Antibody Fv design against a bacterial DUF4160 domain-containing protein

The starting design is an antibody Fv modelled against a bacterial DUF4160 domain-containing protein. All structures and outcomes here are computed predictions, not measurements. Numbering is sequential along each chain.

Starting design: VH: EVQLVQSGPELKKPGASVKVSCKASGYNATIGLLNWVRQAPGQGLEWMGWIYSKTGEITYADDFKGRFVFSLDTSVSTAYLQISSLKAEDTAVYYCERLTRDDNWGQGTLVTVSS VL: DIQVTQSPSSLSASVGDRVTITCITSTDIYNRLNWYQQKPGKVPKLLISGASKLRPGVPSRFSGSGSGTDFTLTISSLQPEDVATYYCLQGGAKLFTFGQGTKVEIK

Target: MPTLFRAGPYRFFCYAGDRDEPPHVHVERDDNEIKFWLKPIRLQKNKGFNTIEINRIQKLVEENQRQLLEAWNDFFDIGDT

Backbone model:
Amino acid sequence: MPTLFRAGPYRFFCYAGDRDEPPHVHVERDDNEIKFWLKPIRLQKNKGFNTIEINRIQKLVEENQRQLLEAWNDFFDIGDT
Amino acid sequence: EVQLVQSGPELKKPGASVKVSCKASGYNATIGLLNWVRQAPGQGLEWMGWIYSKTGEITYADDFKGRFVFSLDTSVSTAYLQISSLKAEDTAVYYCERLTRDDNWGQGTLVTVSS
Amino acid sequence: DIQVTQSPSSLSASVGDRVTITCITSTDIYNRLNWYQQKPGKVPKLLISGASKLRPGVPSRFSGSGSGTDFTLTISSLQPEDVATYYCLQGGAKLFTFGQGTKVEIK
Repeated sequence: MPTLFRAGPYRFFCYAGDRDEPPHVHVERDDNEIKFWLKPIRLQKNKGFNTIEINRIQKLVEENQRQLLEAWNDFFDIGDT
Repeated sequence: EVQLVQSGPELKKPGASVKVSCKASGYNATIGLLNWVRQAPGQGLEWMGWIYSKTGEITYADDFKGRFVFSLDTSVSTAYLQISSLKAEDTAVYYCERLTRDDNWGQGTLVTVSS
Repeated sequence: DIQVTQSPSSLSASVGDRVTITCITSTDIYNRLNWYQQKPGKVPKLLISGASKLRPGVPSRFSGSGSGTDFTLTISSLQPEDVATYYCLQGGAKLFTFGQGTKVEIK
């Protein structure tokens, strides 16, 4: 999946098959991956990140929520969400 | 409704190059996440890679790293597949497809490579 | 790289038979698997997305099931117009991968 946004070592992306889900973002580093809902921001699934990194990533998602929502809408070509 | 319209069939000799186009047309047409898919005669579908029109980011499948080059001209909402140093085994139908939209395939472009 | 093993490579069945086609992935892809139908001389057509979501206009005899690594396309009652090659596509990684296809014929 293409990169929507990068912050430090973290790559933010969407899966093409997730169009019908509520807006969310996947974040990866190395072999670790985490999913956050965007409306409201909430951890959904974590693979491999520890609590310190989860909290750091959650802060990054909170700080960039508007940009990530716009990226979701652009990726799936959604006019209103 | 967005339509993907591909360039016409090509007949080439080994060692030549070819450039297949895929134009997104329609109201507010965008290329989006565009995939290239190959189908040799009588064979299955092969995913070649994607190009993301928003960023220009490209990924190739391993078997398509080298002679295959994706590009964009966003001013005309058109993606391109260029194949250099053509070989007989490159004979195939080449499809473009938008995976982030419902079932949006180009009509295919037959490239025939023969001596 | 995620490997996809689609089986069988071909099958022959009678009209009205239940047909099953499977795809197995080397890595957990959640539900990120599509099923396509390709009739001879036609472009592929998306039947099922997200492992189990039937696309609009697709007959209800088609269904998809599975998650993780094991996925199944089922045709509950094979019809003559279902003669085609069927492909799965995994989309659970940076790369996409088609299964090798299953040719379905009528006896």

Heavy-chain Leu33, Trp50 and Tyr52, with light-chain Phe96, cover a nonpolar patch formed by target Met1, Pro2 and Phe75. Around it, heavy-chain Lys54 and Arg101 pair with target Asp74 and Asp77, while light-chain Arg32 and Lys53 pair with Asp18 and Asp20 in a target loop. Each round modifies the reference, the best design so far, and is compared with it.

Round 1. Heavy-chain Arg101Thr and light-chain Arg32Phe replace the partners of target Asp77 and Asp18; the light-chain arginine also lies against target Tyr15. The pair is strongly disfavored by the calculation. No reliable pose emerges, plausibly because neither neutral replacement can form a salt bridge.

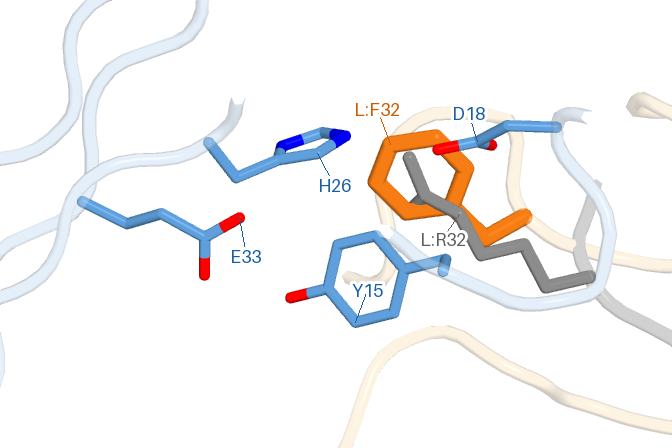
Light-chain Arg32Phe, with the old side chain gray, the new one orange, and target Tyr15, Asp18, His26 and Glu33 blue. Throughout, dashed lines are the polar contacts of just the one model drawn; the text follows the consensus of the predictions, so the two can differ.

Round 2. Heavy-chain Tyr52Asp and Ser53Thr accompany light-chain Arg32Asn. The tyrosine covers target Pro2 and Phe75, the serine has no stable contact, and the arginine meets target Tyr15 and Asp18. Binding is predicted to be greatly impaired. The Fv cannot be placed with confidence; a carboxylate beside the nonpolar patch and the missing arginine are both possible causes.

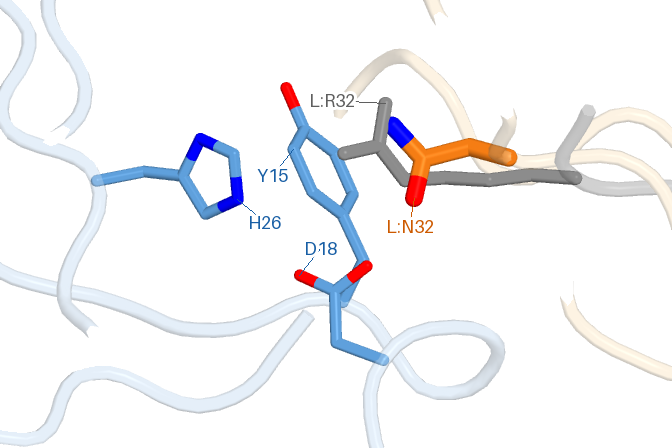
Light-chain Arg32Asn with target Tyr15, Asp18 and His26.

Round 3. Heavy-chain Gly32Arg and Asp103Asn alter residues without stable contacts, and light-chain Lys94Ser alters one whose backbone hydrogen-bonds to target Met1. The variant ranks better and becomes the reference. Heavy-chain Arg32 forms salt bridges with target Asp74 and Asp77 and a hydrogen bond to the Asp74 backbone. Heavy-chain Asn103 grazes target Arg19, and light-chain Ser94 still bonds to target Met1, though light-chain Lys53 loses its salt bridge. The new arginine is the likeliest contributor, but its effect is not isolated.

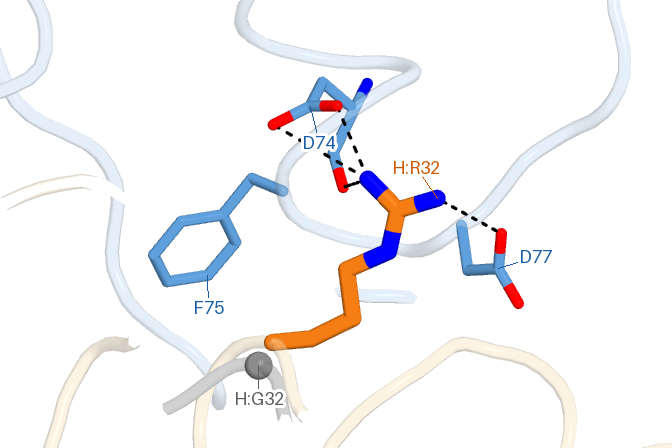
Heavy-chain Gly32Arg with target Asp74, Phe75 and Asp77.

Round 4. Heavy-chain Lys54Tyr replaces a partner of target Asp74. Light-chain Tyr30Phe changes a ring that grazes target Glu21, and light-chain Arg32Asn changes the residue against target Tyr15, Gly17 and Asp18. The modelled interaction gets much weaker. Heavy-chain Tyr54 and light-chain Asn32 still touch the target but form no salt bridges, and light-chain Phe30 meets target Glu33, Lys45 and Lys47. The new packing apparently cannot replace the charge pairs.

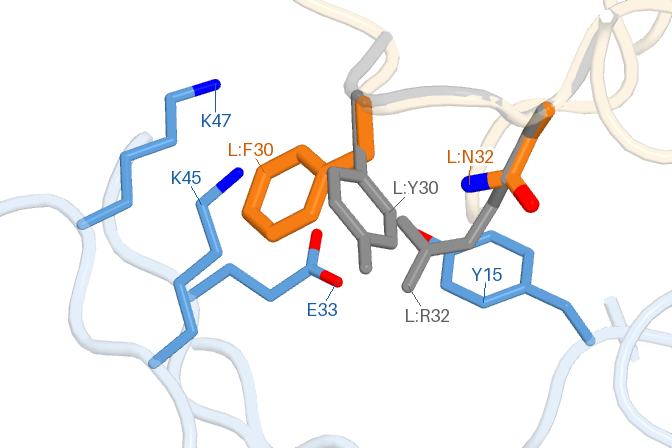
Light-chain Arg32Asn and Tyr30Phe with target Tyr15, Glu33, Lys45 and Lys47, the old binder superimposed on the new pose.

Round 5. The light chain takes Tyr30Phe, Ala93Thr and Ser94Ile. The tyrosine brushes target Glu21, the alanine brushes target Met1 and Tyr15, and the serine hydrogen-bonds to the Met1 backbone. The set is expected to hurt. All the new side chains make only glancing contact, and the bond to target Met1 disappears, a plausible cost of trading a hydroxyl for a branched hydrocarbon.

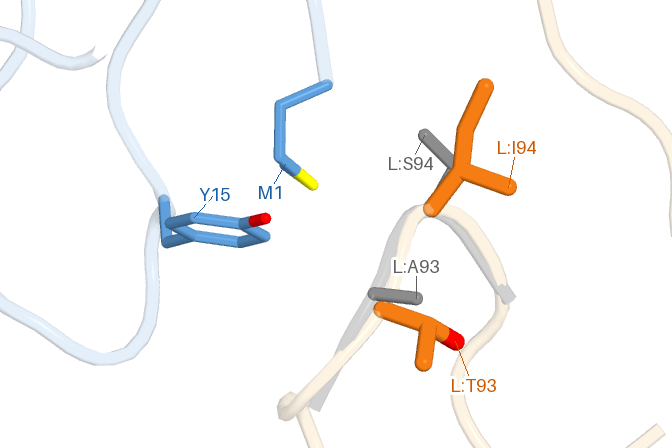
Light-chain Ala93Thr and Ser94Ile with target Met1 and Tyr15.

Round 6. Heavy-chain Tyr52Asn replaces the ring on target Pro2 and Phe75, heavy-chain Arg98Ala replaces a salt-bridge partner of target Asp77, and light-chain Tyr30Asn alters the faint contact with target Glu21. The variant ranks far worse. Heavy-chain Asn52 hydrogen-bonds to the target Thr3 backbone, while the other new residues make no lasting contact. Lost aromatic packing and charge pairing probably outweigh that bond.

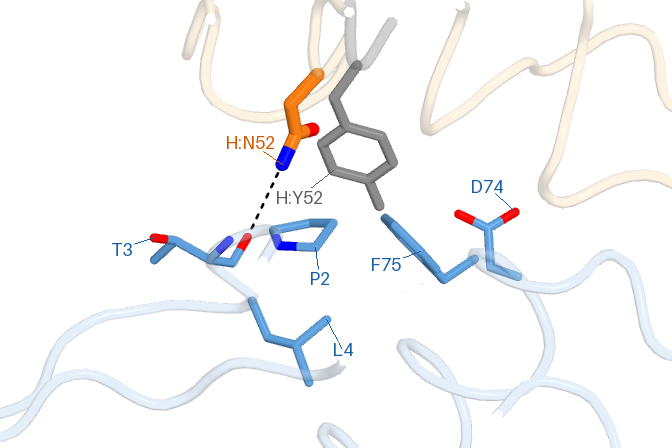
Heavy-chain Tyr52Asn with target Pro2, Thr3 and Phe75.

Round 7. Heavy-chain Thr100Lys is combined with light-chain Arg32Met. The threonine rests on target Phe76 and Asp77 and bonds through its backbone to target Arg19; the arginine meets target Tyr15, Gly17 and Asp18. The calculation strongly disfavors the pair. Without a dependable pose the cause is uncertain, but methionine lacks the charge for target Asp18, and lysine may be too long for the threonine's site.

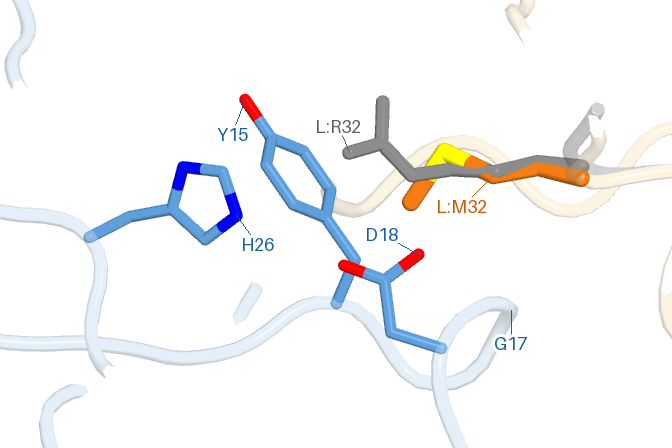
Light-chain Arg32Met with target Tyr15, Gly17 and Asp18, the variant superimposed on the earlier pose.

Round 8. Light-chain Tyr30Phe, Arg32Asn and Ser94Lys change the residues facing target Glu21, Asp18 and Met1, respectively. They are predicted to impair binding severely. Light-chain Phe30 reaches target Lys45, but Asn32 only skims target Tyr15 and Asp18, and Lys94 holds no stable contact. Every replacement of light-chain Arg32 so far accompanies a large drop, which suggests that its salt bridge matters, although it never changes alone.

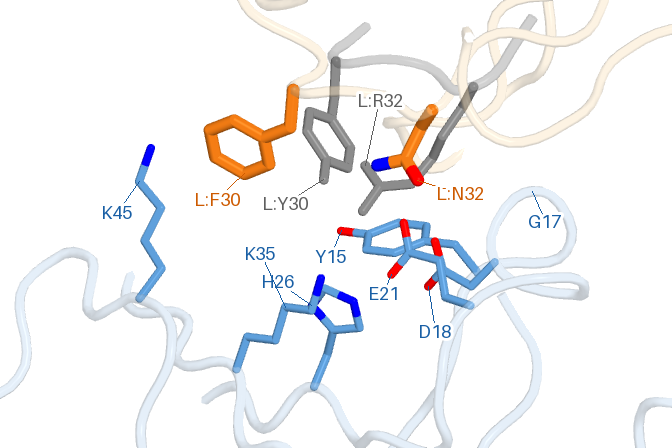
Light-chain Arg32Asn and Tyr30Phe with target Tyr15, Asp18, Glu21 and Lys45.

Round 9. The heavy chain takes Arg101Phe and Asn103Gly. The arginine lies against target Ile78 and shares a backbone hydrogen bond with target Phe76, while the asparagine grazes target Arg19. The modelled interaction gets weaker. Heavy-chain Phe101 rests on target Arg19 instead, and Gly103 has no stable partner. Heavy-chain Arg98 loses its packing on target Asp77 and light-chain Ser49 its bond to target Asp20, so the disturbance seems to spread beyond the substituted sites.

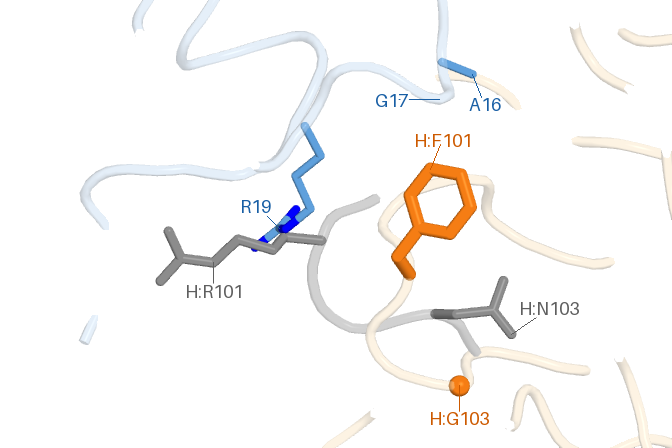
Heavy-chain Arg101Phe and Asn103Gly with target Ala16, Gly17 and Arg19, the old binder superimposed on the new pose.

Round 10. Heavy-chain Leu33Phe enlarges a residue on target Pro2 and Phe75, and heavy-chain Glu57Asp shortens one that touches target Pro2 and bonds to the Thr3 backbone. The variant ranks worse. The phenylalanine keeps the same partners, but the aspartate hardly reaches its own, and heavy-chain Arg32 loses its hydrogen bond to target Asp74. Aspartate may be too short, or the ring may displace its neighbors.

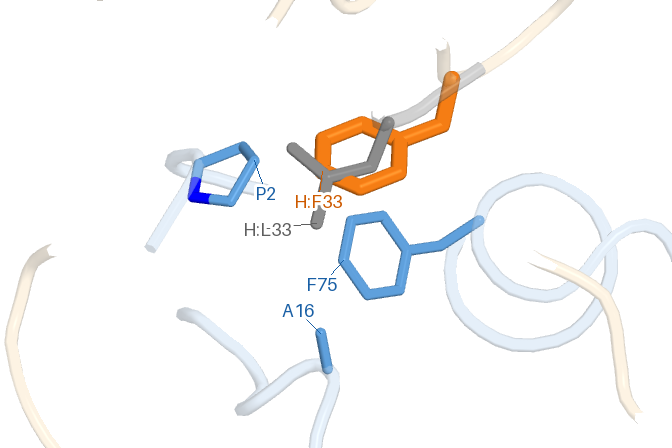
Heavy-chain Leu33Phe with target Pro2, Ala16 and Phe75.

Round 11. Light-chain Asn31Gly removes a side chain that skims target Asp18 and Glu21, and light-chain Lys53Thr shortens one lying against target Asp20. The pair is predicted to improve binding and is carried into the reference. The threonine keeps that packing, the glycine makes no stable contact, and heavy-chain Glu57 gains packing on target Thr3. The lysine had already lost its salt bridge, which may make it dispensable, but the contacts do not clearly explain the gain.

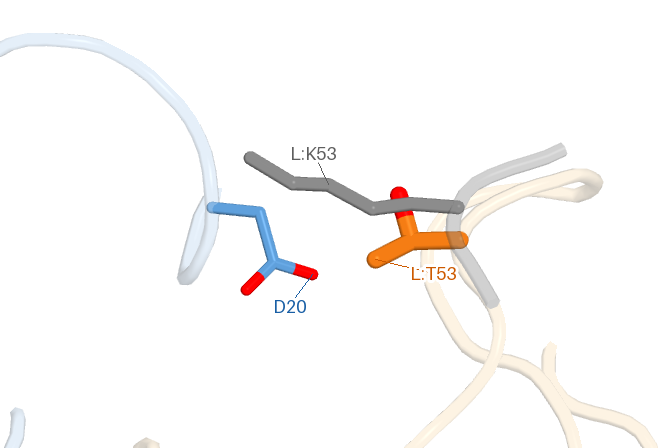
Light-chain Lys53Thr with target Asp20.

Round 12. Heavy-chain Tyr52Lys and Thr55Tyr accompany light-chain Arg55Lys. The old tyrosine covers target Pro2 and Phe75, the threonine brushes target Thr3, and the arginine forms a salt bridge with target Asp20. The set is expected to hurt badly. No trustworthy pose results. Loss of the heavy-chain Tyr52 ring is a reasonable suspect, since variants with aspartate or asparagine there also rank far worse.

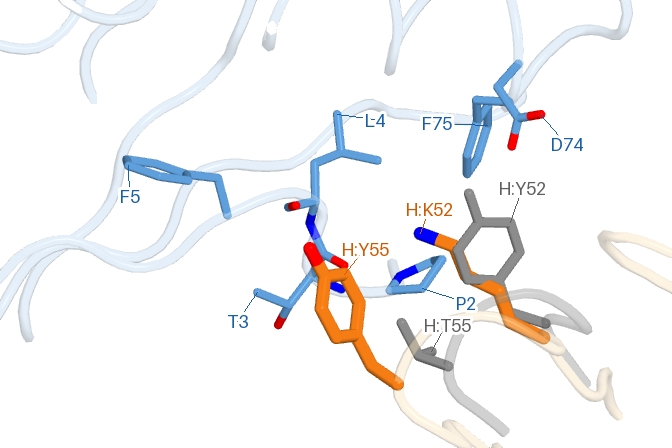
Heavy-chain Tyr52Lys and Thr55Tyr with target Pro2, Thr3 and Phe75, the variant superimposed on the earlier pose.

Round 13. Heavy-chain Thr30Lys and light-chain Gly91Leu alter residues without stable contacts, while light-chain Arg55Gln replaces a salt-bridge partner of target Asp20. The combination is favored by the calculation and becomes the reference. Light-chain Gln55 hydrogen-bonds to target Arg19, light-chain Leu91 settles against target Gly17, and heavy-chain Lys30 stays unengaged. Heavy-chain Arg101 now pairs with target Asp20 and bonds through its backbone to target Arg19. The gain may come from covering this loop more fully while its aspartate keeps a partner.

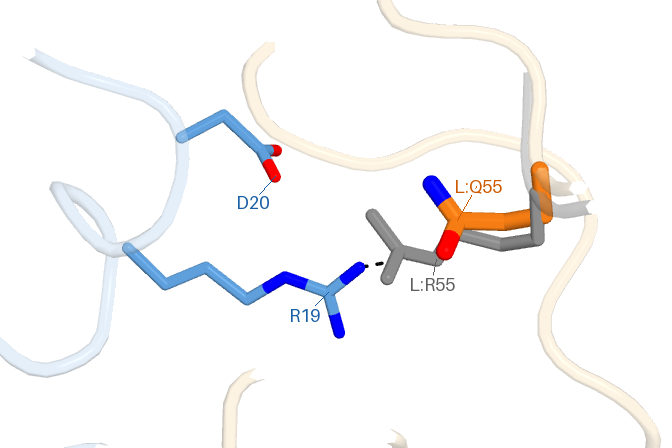
Light-chain Arg55Gln with target Arg19 and Asp20.

Round 14. Heavy-chain Thr100Val changes the residue touching target Arg19, Phe76 and Asp77, and light-chain Leu91Pro changes the one on target Gly17. The variant ranks worse. Both positions keep their contacts, which therefore do not explain the result. The missing hydroxyl or proline's backbone constraint could be responsible.

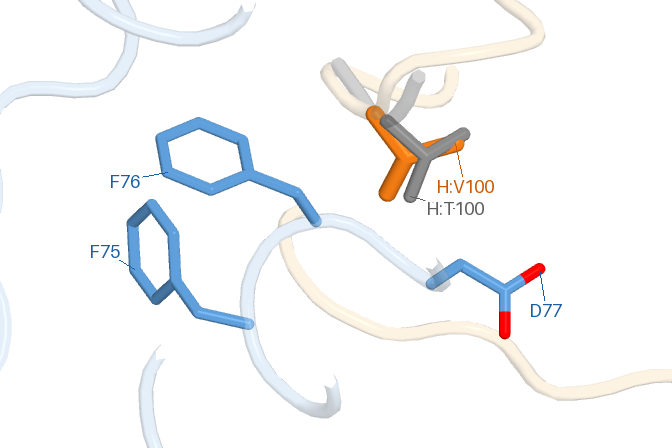
Heavy-chain Thr100Val with target Phe75, Phe76 and Asp77.

Round 15. Heavy-chain Trp50Val replaces the ring over target Met1 and Pro2. Light-chain Leu91Asn changes the contact with target Gly17, and light-chain Ala93Trp enlarges a residue brushing target Met1 and Tyr15. The modelled interaction gets much weaker. The valine loses contact, the asparagine and new tryptophan only graze the target, and heavy-chain Lys54 loses its salt bridge. Reduced nonpolar packing is a likely cause.

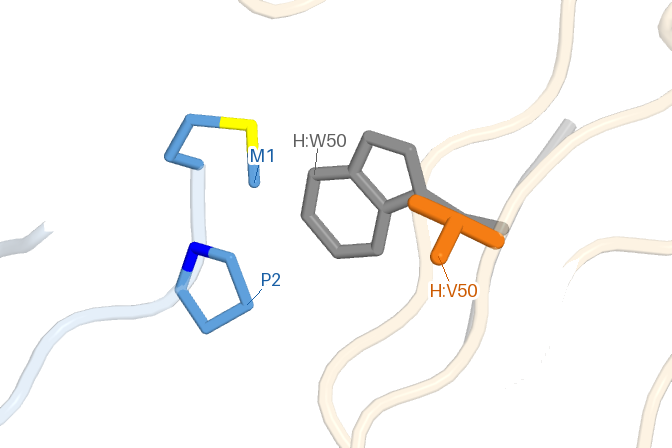
Heavy-chain Trp50Val with target Met1 and Pro2.

The best design is the reference from round 13, which ranks far better than the start and has a confidently predicted interface. It carries heavy-chain Thr30Lys, Gly32Arg and Asp103Asn, and light-chain Asn31Gly, Lys53Thr, Arg55Gln, Gly91Leu and Lys94Ser.

Final design: VH: EVQLVQSGPELKKPGASVKVSCKASGYNAKIRLLNWVRQAPGQGLEWMGWIYSKTGEITYADDFKGRFVFSLDTSVSTAYLQISSLKAEDTAVYYCERLTRDNNWGQGTLVTVSS VL: DIQVTQSPSSLSASVGDRVTITCITSTDIYGRLNWYQQKPGKVPKLLISGASTLQPGVPSRFSGSGSGTDFTLTISSLQPEDVATYYCLQLGASLFTFGQGTKVEIK

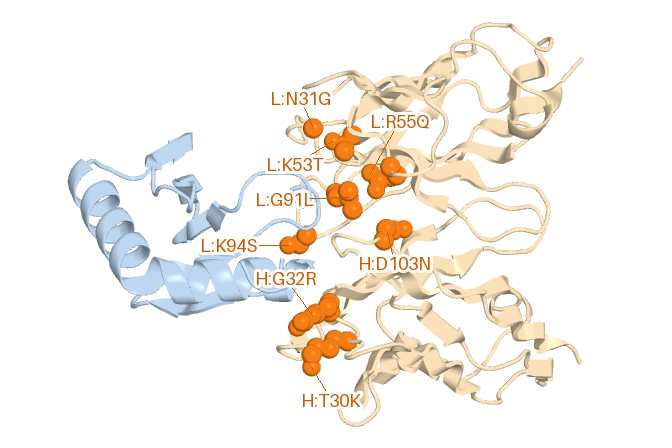
The final complex, with the target pale blue, the binder pale orange and side chains that differ from the start as orange spheres.

The predictions favor a nonpolar core flanked by well-placed positive charges, though every preference is inferred from grouped substitutions. Heavy-chain Leu33, Trp50 and Tyr52 and light-chain Phe96 supply the mostly aromatic cover for target Met1, Pro2 and Phe75. Heavy-chain Glu57 and light-chain Ser94 provide polar groups that reach the nearby target backbone. Basic side chains suit the target's aspartates: heavy-chain Arg32, Lys54 and Arg98 for Asp74 and Asp77, light-chain Arg32 for Asp18, and heavy-chain Arg101 for Asp20. Along the target loop, light-chain Leu91 packs against Gly17, while light-chain Gln55 and the heavy-chain Thr100 backbone bond to Arg19.

The predictions disfavor variants that neutralize light-chain Arg32, remove the rings at heavy-chain 50 or 52, or replace heavy-chain Thr100 or Arg101. Charge appears dispensable at light-chain 53 and 55, where neutral polar residues serve while another arginine pairs with target Asp20.